Designing a minibinder against an acyl dehydratase

The target is an acyl dehydratase from Alicyclobacillaceae. Its binding site includes a strand running from residue 77 to 86, along with neighboring helices and loops.

Target sequence: MSSLQDMVGVSSQPVKNEVEKGAIRKFAEAIGDDDPVYRDEEAAKKAGFPAIPVPPTFSRTFDYGEIPGLEMPKAGLIHGEQRFTYHKPIYAGDVVFCSRKLLKVRESSGRLGSMTFYMFEAEVRNSAGELLLVENSTVIRTGGAK

Starting binder, 65 residues: GFTVIVIQVDEDTPAQRRALEERYRRLRREHPEYNIRLPRLLALSGKFLPAIMIAPGDAAPYRSQ

Here is the predicted structure of the unmutated complex.
């Protein structure tokens, strides 16, 4: 616990991501969203968007880099809560800078053994440094710490 | 700004799907003011799996579907 607690607040170096309309289209197809705003620039403009917008959870496809020194197990991970807070929209053609940090770690014990709760915070900023999106997520490791 | 909350299964099994659907029905009853959907979304595994997506009813940047 103490070495993992030392990782709290440690952030990855921001990674440049280019928001490409082709990637938005493929993501929309994979989630089953047929809305033409994700495929057609004119449809997006008619709907009031300046360009093709990202679907709300599209930011899961971005590269957030690696938190230095944090070792995540390769198995035994399950989802906790995921929260996406948009301060400004994201569109095709944007260049964004993505990073994440370990916000909190909590360990709990129960009848099925120990669980470790990793609470992450990720940030997506534009080239001007403006905050576009904050993602808060919990990942739960079962069966012990590493 | 607006907030989207996602509650996701880790595997597409009948048991996890049933639990998610029950939670979905309860959330819709208790929170009619939210736009609550049951899509498939990208999971930690890299697969698109069942999930509950909760958004404001008036989330302007993303049209209601």
């Amino acid at each position: 616990m103490s070495s993992l607690q030392d990782m709290v607040g440690v952030s990855s170096q921001p990674v440049k991501n280019e928001v490409e309309k082709g990637a938005i289209r493929k993501f929309a197809e994979a989630i089953g969203d047929d809305d033409p705003v994700y495929r057609d620039e004119e449809a997006a403009k008619k709907a009031g968007f300046p360009a093709i917008p990202v679907p709300p959870t599209f930011s899961r496809t971005f590269d957030y880099g690696e938190i230095p020194g944090l070792e995540m197990p390769k198995a035994g991970l399950i989802h906790g809560e995921q929260r996406f807070t948009y301060h400004k929209p994201i569109y095709a053609g944007d260049v964004v800078f993505c990073s994440r940090k370990l916000l909190k770690v909590r360990e709990s014990s129960g009848r099925l053994g120990s669980m470790t709760f990793y609470m992450f915070e990720a940030e997506v900023r534009n080239s001007a440094g403006e905050l576009l999106l904050v993602e808060n997520s919990t990942v739960i490791r079962t069966g012990g710490a590493k | 700004g607006f907030t989207v909350i996602v509650i996701q299964v880790d595997e597409d099994t009948p048991a996890q799907r049933r639990a998610l659907e029950e939670r979905y029905r309860r959330l819709r009853r208790e929170h009619p003011e939210y736009n609550i959907r049951l899509p498939r979304l990208l999971a930690l595994s890299g697969k698109f799996l069942p999930a509950i997506m909760i958004a404001p009813g008036d989330a302007a940047p993303y049209r209601s579907q």

The binder's first strand pairs with the target's through backbone hydrogen bonds to Q82, F84 and Y86. Its second and third strands lie near the target's helices, and its tail reaches the target's loops. All structures and outcomes here are computed, and none comes from a binding measurement. Each candidate carries mutations in the binder and is compared with the parent, the best design so far.

What happens with T3F, Q8E and A60W together? In the parent, T3 touches target R83 and hydrogen-bonds to T85, Q8 rests on target H79, and A60 grazes target F49. Predicted binding is reduced. E8 gains a salt bridge to target R60 and a hydrogen bond to H79, but F3 loses the threonine's hydrogen bond and W60 finds no steady partner. The losses may outweigh the gains.

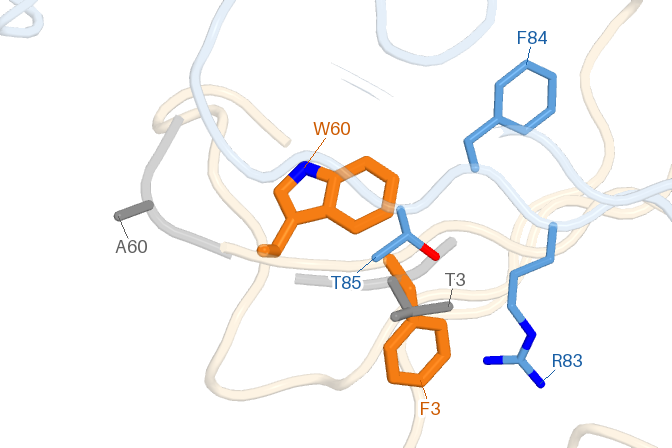
T3F and A60W with target R83, F84 and T85, showing old side chains in gray, new ones in orange and target residues in blue. Here and below, any dashes link polar atoms that lie close in one sampled model; the text follows the consensus of the predictions, so the two can differ.

How does V6Q fare, replacing a valine that pairs with the backbone of target Q82 and lies against Q82 and F84? Predicted binding is sharply reduced, and the binder cannot be placed reliably. A polar amide probably suits the surface beside F84 poorly.

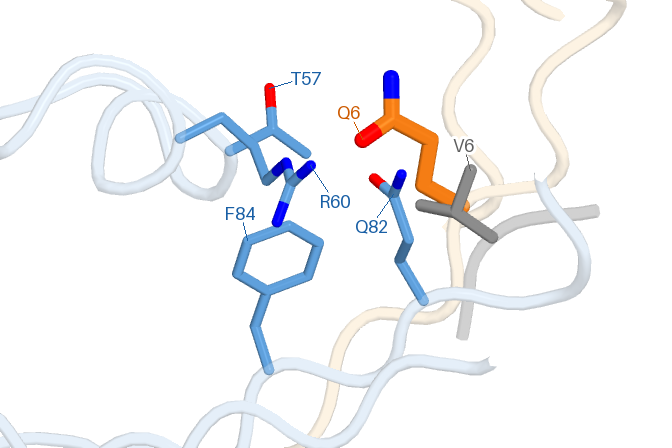
V6Q with target T57, R60, Q82 and F84.

What about V6A, L42D and L44M? V6 meets target Q82 and F84, L42 leans on target F27 and R60, and L44 contacts target H79 and V139. Predicted binding is greatly reduced, with no trustworthy model of the complex. Shrinking one hydrophobic side chain and charging another are plausible causes, though neither is isolated.

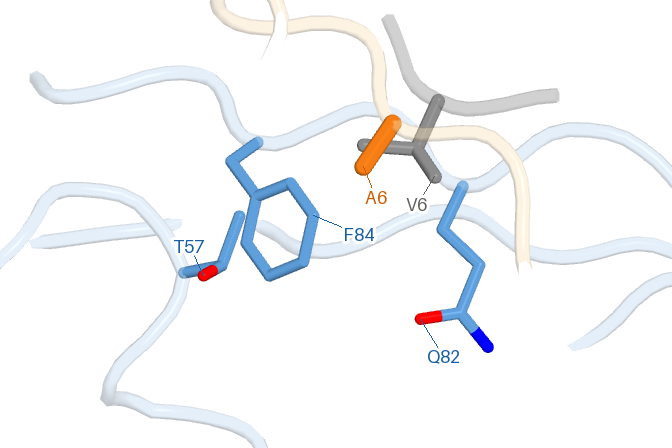
V6A with target T57, Q82 and F84.

What follows from V4L, I5M and R40Q? V4 pairs with the backbone of target F84, I5 lies across target E81 and R83, and R40 brushes target I31. The candidate's predicted binding is reduced. L4 adds contact with target P56 and F84, M5 keeps the old partners, and Q40 settles against target I31. Binder L42 loses target F27, which may offset these gains.

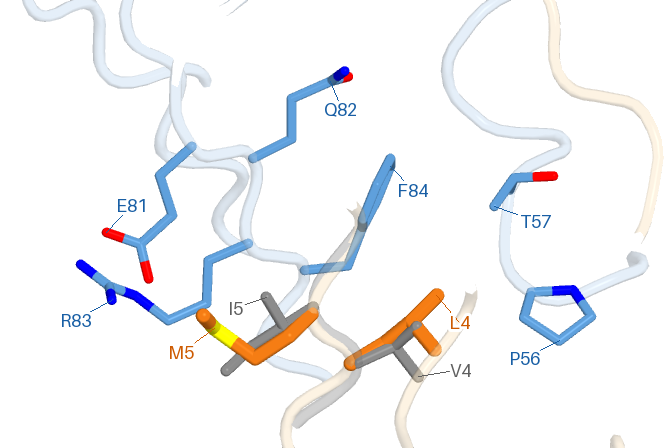
V4L and I5M with target P56, E81, R83 and F84.

How do Q8M, D10A and Y62R compare with the parent? Q8 touches target H79, D10 contacts target I78 and H79 and hydrogen-bonds to the H79 backbone, and Y62 covers target P55 and P56. Together they reduce predicted binding. M8 stays on H79, and R62 trades the prolines for a salt bridge to target D35. A10 retains only I78, so its missing hydrogen bond is one suspect.

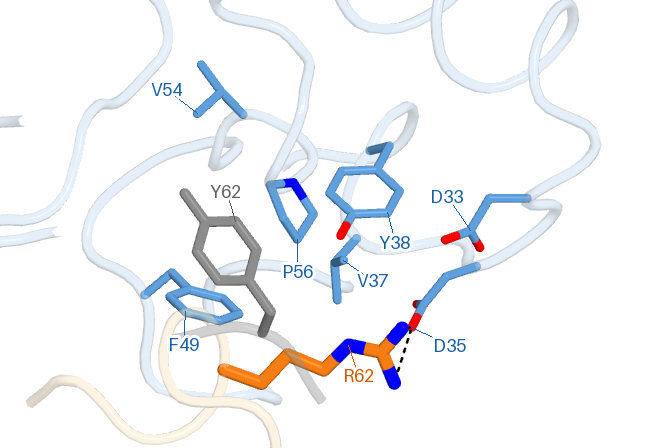
Y62R with target D35, F49 and P56.

What is the effect of L42M, L44H and Q65D? L42 meets target F27 and R60, L44 meets target H79 and V139, and Q65 hydrogen-bonds to target D33. Predicted binding is essentially unchanged, and the parent stays. M42 keeps both partners and adds target T61, H44 remains by H79 and hydrogen-bonds to R60, and D65 lets go. Methionine seems a workable substitute for leucine here, although gains and losses could be cancelling.

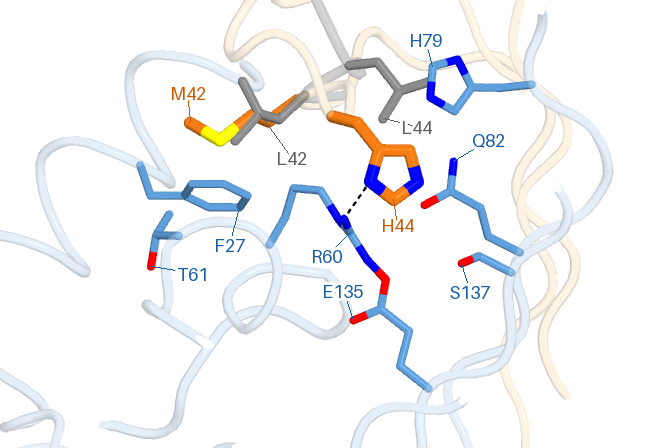
L42M and L44H with target F27, R60, T61 and H79.

What does V6Y do at the valine beside target Q82 and F84? It reduces predicted binding. Y6 preserves the backbone pairing and touches target T57 and F84, while binder D10 loses its packing against H79. The contacts give no clear cause, but this position may prefer a compact hydrophobic side chain.

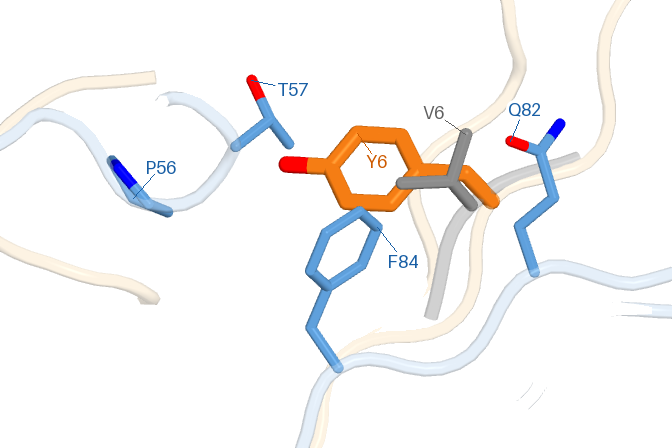
V6Y with target P56, T57, Q82 and F84.

How does I5H turn out, changing the isoleucine across target E81 and R83? Predicted binding is heavily reduced, and no dependable arrangement emerges. Isoleucine favors strands and can cover the aliphatic stems of charged side chains, jobs that histidine probably does less well.

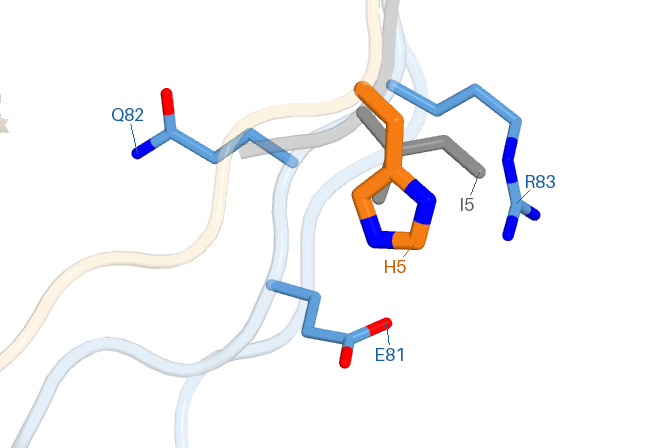
I5H with target E81, Q82 and R83.

What comes of I5L, D10L and Q65W? I5 spans target E81 and R83, D10 holds target I78 and H79, and Q65 bonds to target D33. Here predicted binding is reduced. L5 keeps only R83, L10 keeps only I78, and W65 moves to target P56. Thinner contact along the target strand is a likely contributor.

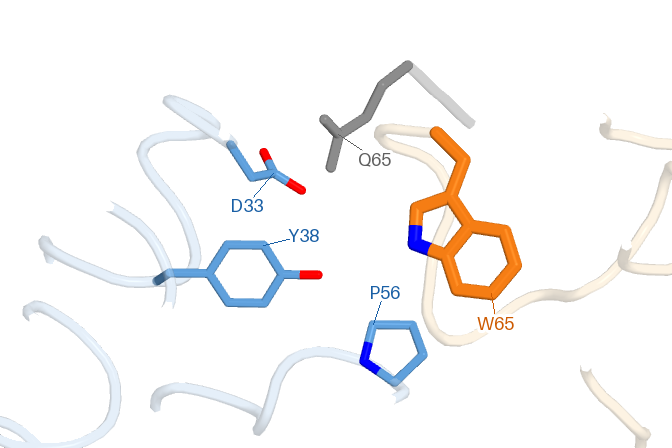
Q65W with target D33, Y38 and P56.

What about P61V, R63T and Q65K in the tail? P61 skims target F49, R63 forms a salt bridge with target D35, and Q65 hydrogen-bonds to target D33. Predicted binding is strongly reduced, leaving the binder's placement uncertain. Losing the salt bridge or the proline's rigidity could matter, but the effects cannot be separated.

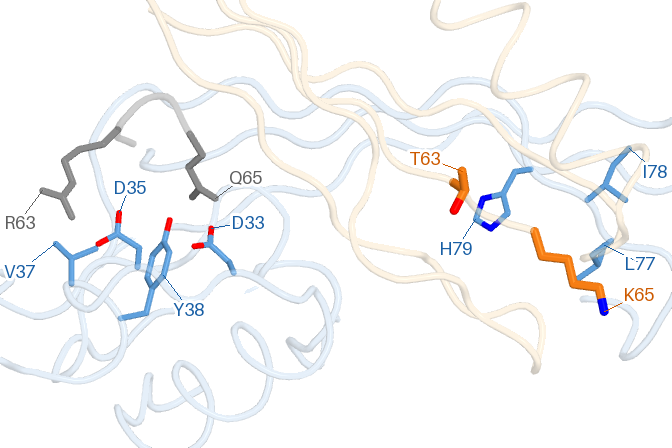
R63T and Q65K, overlaid on the parent's pose, with target D33, D35 and Y38.

What does D10F do on its own, replacing the aspartate that touches target I78 and hydrogen-bonds to the H79 backbone? Predicted binding is reduced. F10 touches only I78. Like alanine and leucine, phenylalanine has no side-chain hydrogen-bonding group, which suggests that the polar link to H79 is useful.

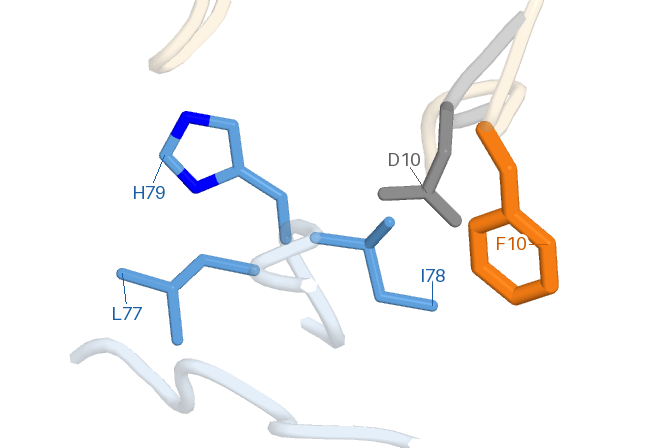
D10F with target L77, I78 and H79.

How do I5V, L42G and Y62L perform? I5 rests on target E81 and R83, L42 on target F27 and R60, and Y62 on target P55 and P56. The result is reduced predicted binding. V5 keeps its partners and L62 keeps P56. G42 makes a backbone hydrogen bond to R60 but has no side chain to cover F27, a plausible cost.

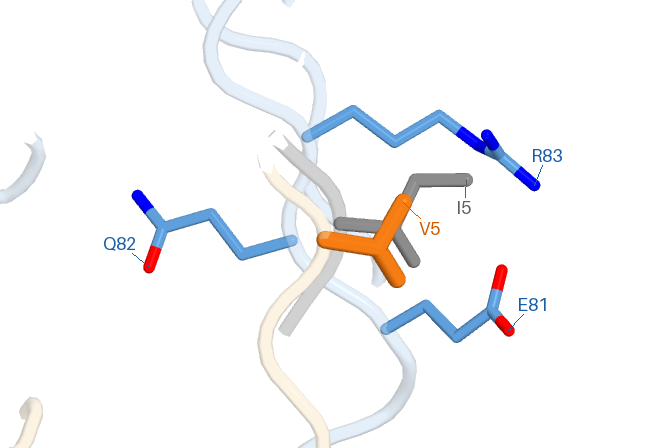
I5V with target E81, Q82 and R83.

What happens with L41F, where the second-strand leucine touches target T57? Predicted binding is greatly improved, and this candidate becomes the parent. F41 reaches target T57, R60, Q82 and F84, while binder R40 gains packing and a backbone hydrogen bond with target I31. The broad ring probably fills space between the target's helix and strand that leucine leaves open.

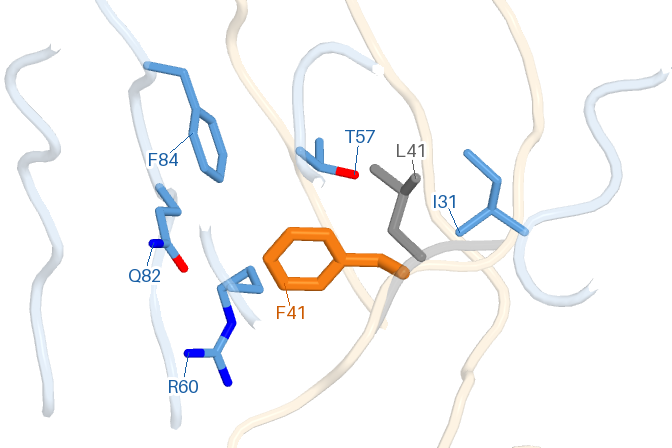
L41F with target T57, R60, Q82 and F84.

And L42I, next door? In the new parent, L42 contacts target F27, R60 and T61, and its backbone hydrogen-bonds to R60. Predicted binding is sharply reduced. I42 retains only its packing against R60. Isoleucine branches closer to the backbone than leucine or methionine, so shape appears to matter as well as hydrophobicity.

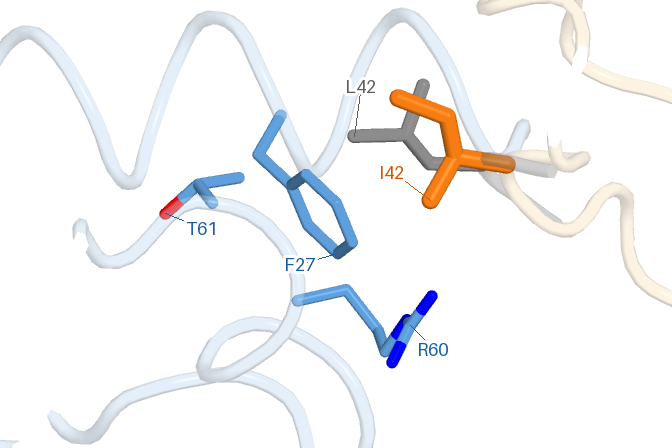
L42I with target F27, R60 and T61.

What do F2Y, I7F and P39L bring? F2 lies against target Y86 and pairs with its backbone, I7 grazes target E81, and P39 grazes target I31. Predicted binding is improved, and all three are carried forward. Y2 keeps the same contacts, F7 sits more firmly on E81, and L39 lightly touches target I31, G32 and D33. Binder Q8 also gains a hydrogen bond to target Q82. Better coverage of the strand may help, but no single mutation can take the credit.

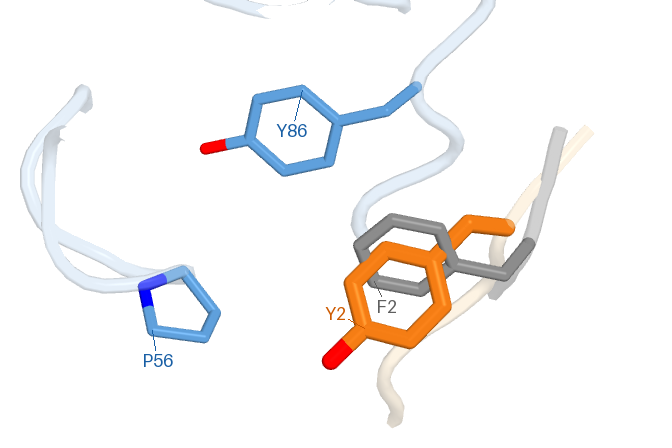
F2Y with target P56 and Y86.

What is the effect of A60P, at a loop alanine that now has no steady target contact? Predicted binding is about unchanged, so the parent is kept. P60 also stays clear of the target, which probably explains the tolerance.

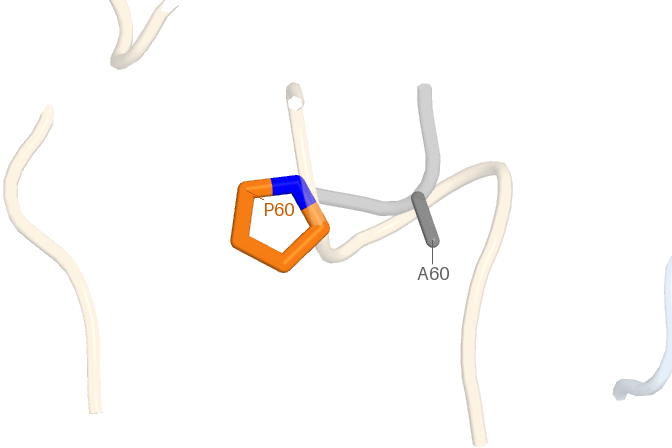
A60P, with no target residue close enough to draw.

How about Y62V, given that Y62 now only brushes target F49? Predicted binding is again effectively unchanged, and the mutation is not kept. V62 lightly touches target F49 and P89. The tyrosine ring seems to contribute little in this parent.

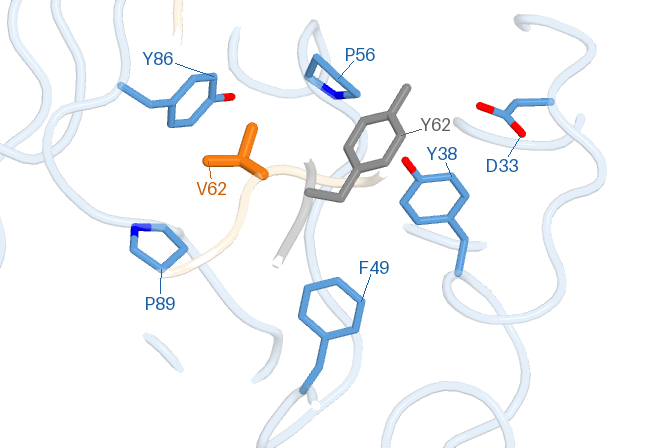
Y62V with target F49, P56 and P89.

What results from V6T, F48V and Q65D? V6 pairs with target Q82 and touches F84, F48 covers target F27, A30 and I31, and Q65 now has no steady partner. Predicted binding is greatly reduced. T6 keeps the pairing but loses F84, V48 only skims A30, and D65 remains free. Uncovering these hydrophobic surfaces is the likely cause, with each mutation's share unknown.

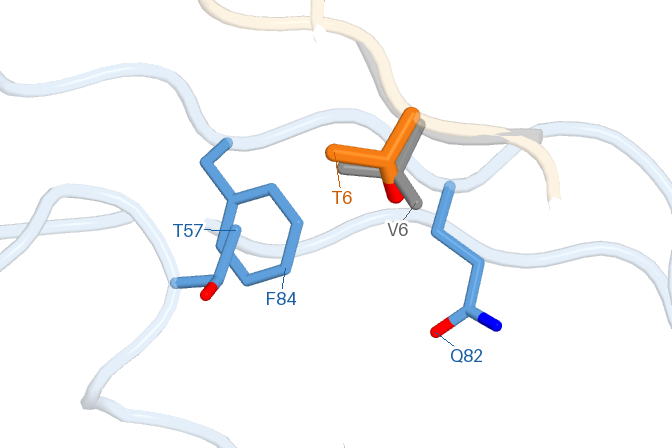
V6T with target T57, Q82 and F84.

How do F7S, Q8I and L39M fare? F7 rests on target E81, Q8 touches target H79 and hydrogen-bonds to Q82, and L39 skims target I31, G32 and D33. Predicted binding is reduced by a wide margin. M39 settles on I31, but S7 nearly leaves E81, I8 keeps H79 without the bond to Q82, and binder D10 loses its hydrogen bonds to H79. This end of the strand pairing probably loosens.

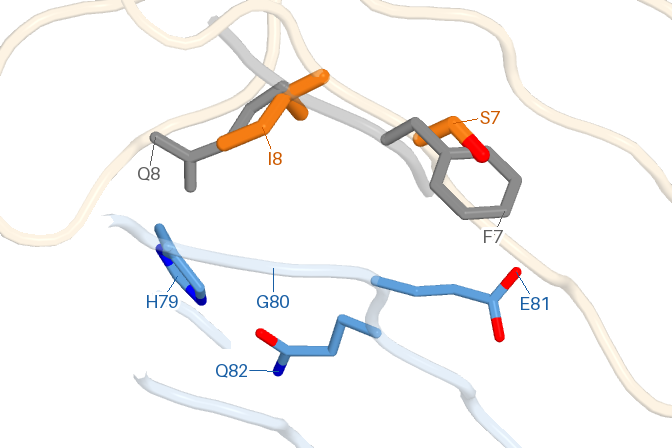
F7S and Q8I with target H79, G80, E81 and Q82.

The best design overall carries F2Y, I7F, P39L and L41F. Its interface is modelled with confidence, and its predicted binding is greatly improved over the start.

Final binder: GYTVIVFQVDEDTPAQRRALEERYRRLRREHPEYNIRLLRFLALSGKFLPAIMIAPGDAAPYRSQ

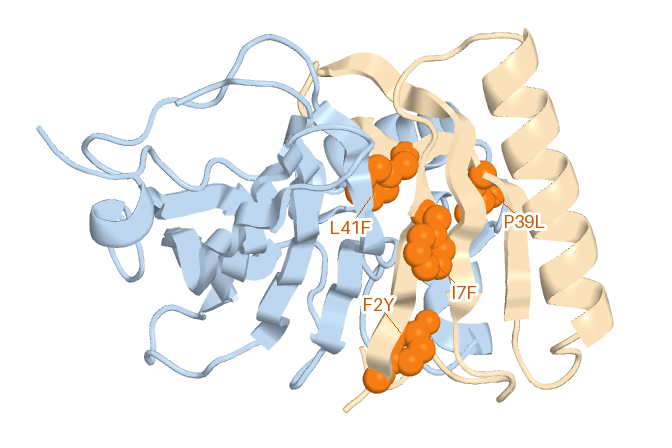
The whole final complex, with the target in pale blue, the binder in pale orange and side chains that differ from the start as orange spheres.

Against this target, the predictions favor a binder strand that pairs through positions 2, 4 and 6 with target Y86, F84 and Q82. Along it, they favor isoleucine at 5 across target E81 and R83, compact hydrophobic valine at 6 beside target F84, and aspartate at 10 to hydrogen-bond with target H79. Aromatic residues at 2 and 7 and glutamine at 8 belong to the preferred arrangement, though the evidence comes only from combined mutations.

The clearest predicted gain is phenylalanine at binder position 41, among target T57, R60, Q82 and F84. Beside it, leucine at 42, or possibly methionine, covers target F27, R60 and T61. Phenylalanine at 48 also appears worth keeping over target F27, A30 and I31.

The predictions disfavor histidine at binder position 5, glutamine or tyrosine at 6, nonpolar replacements at 10 and isoleucine at 42. Binder positions 60 and 62 tolerate proline and valine respectively in the final design, but altering 61, 63 and 65 together is risky.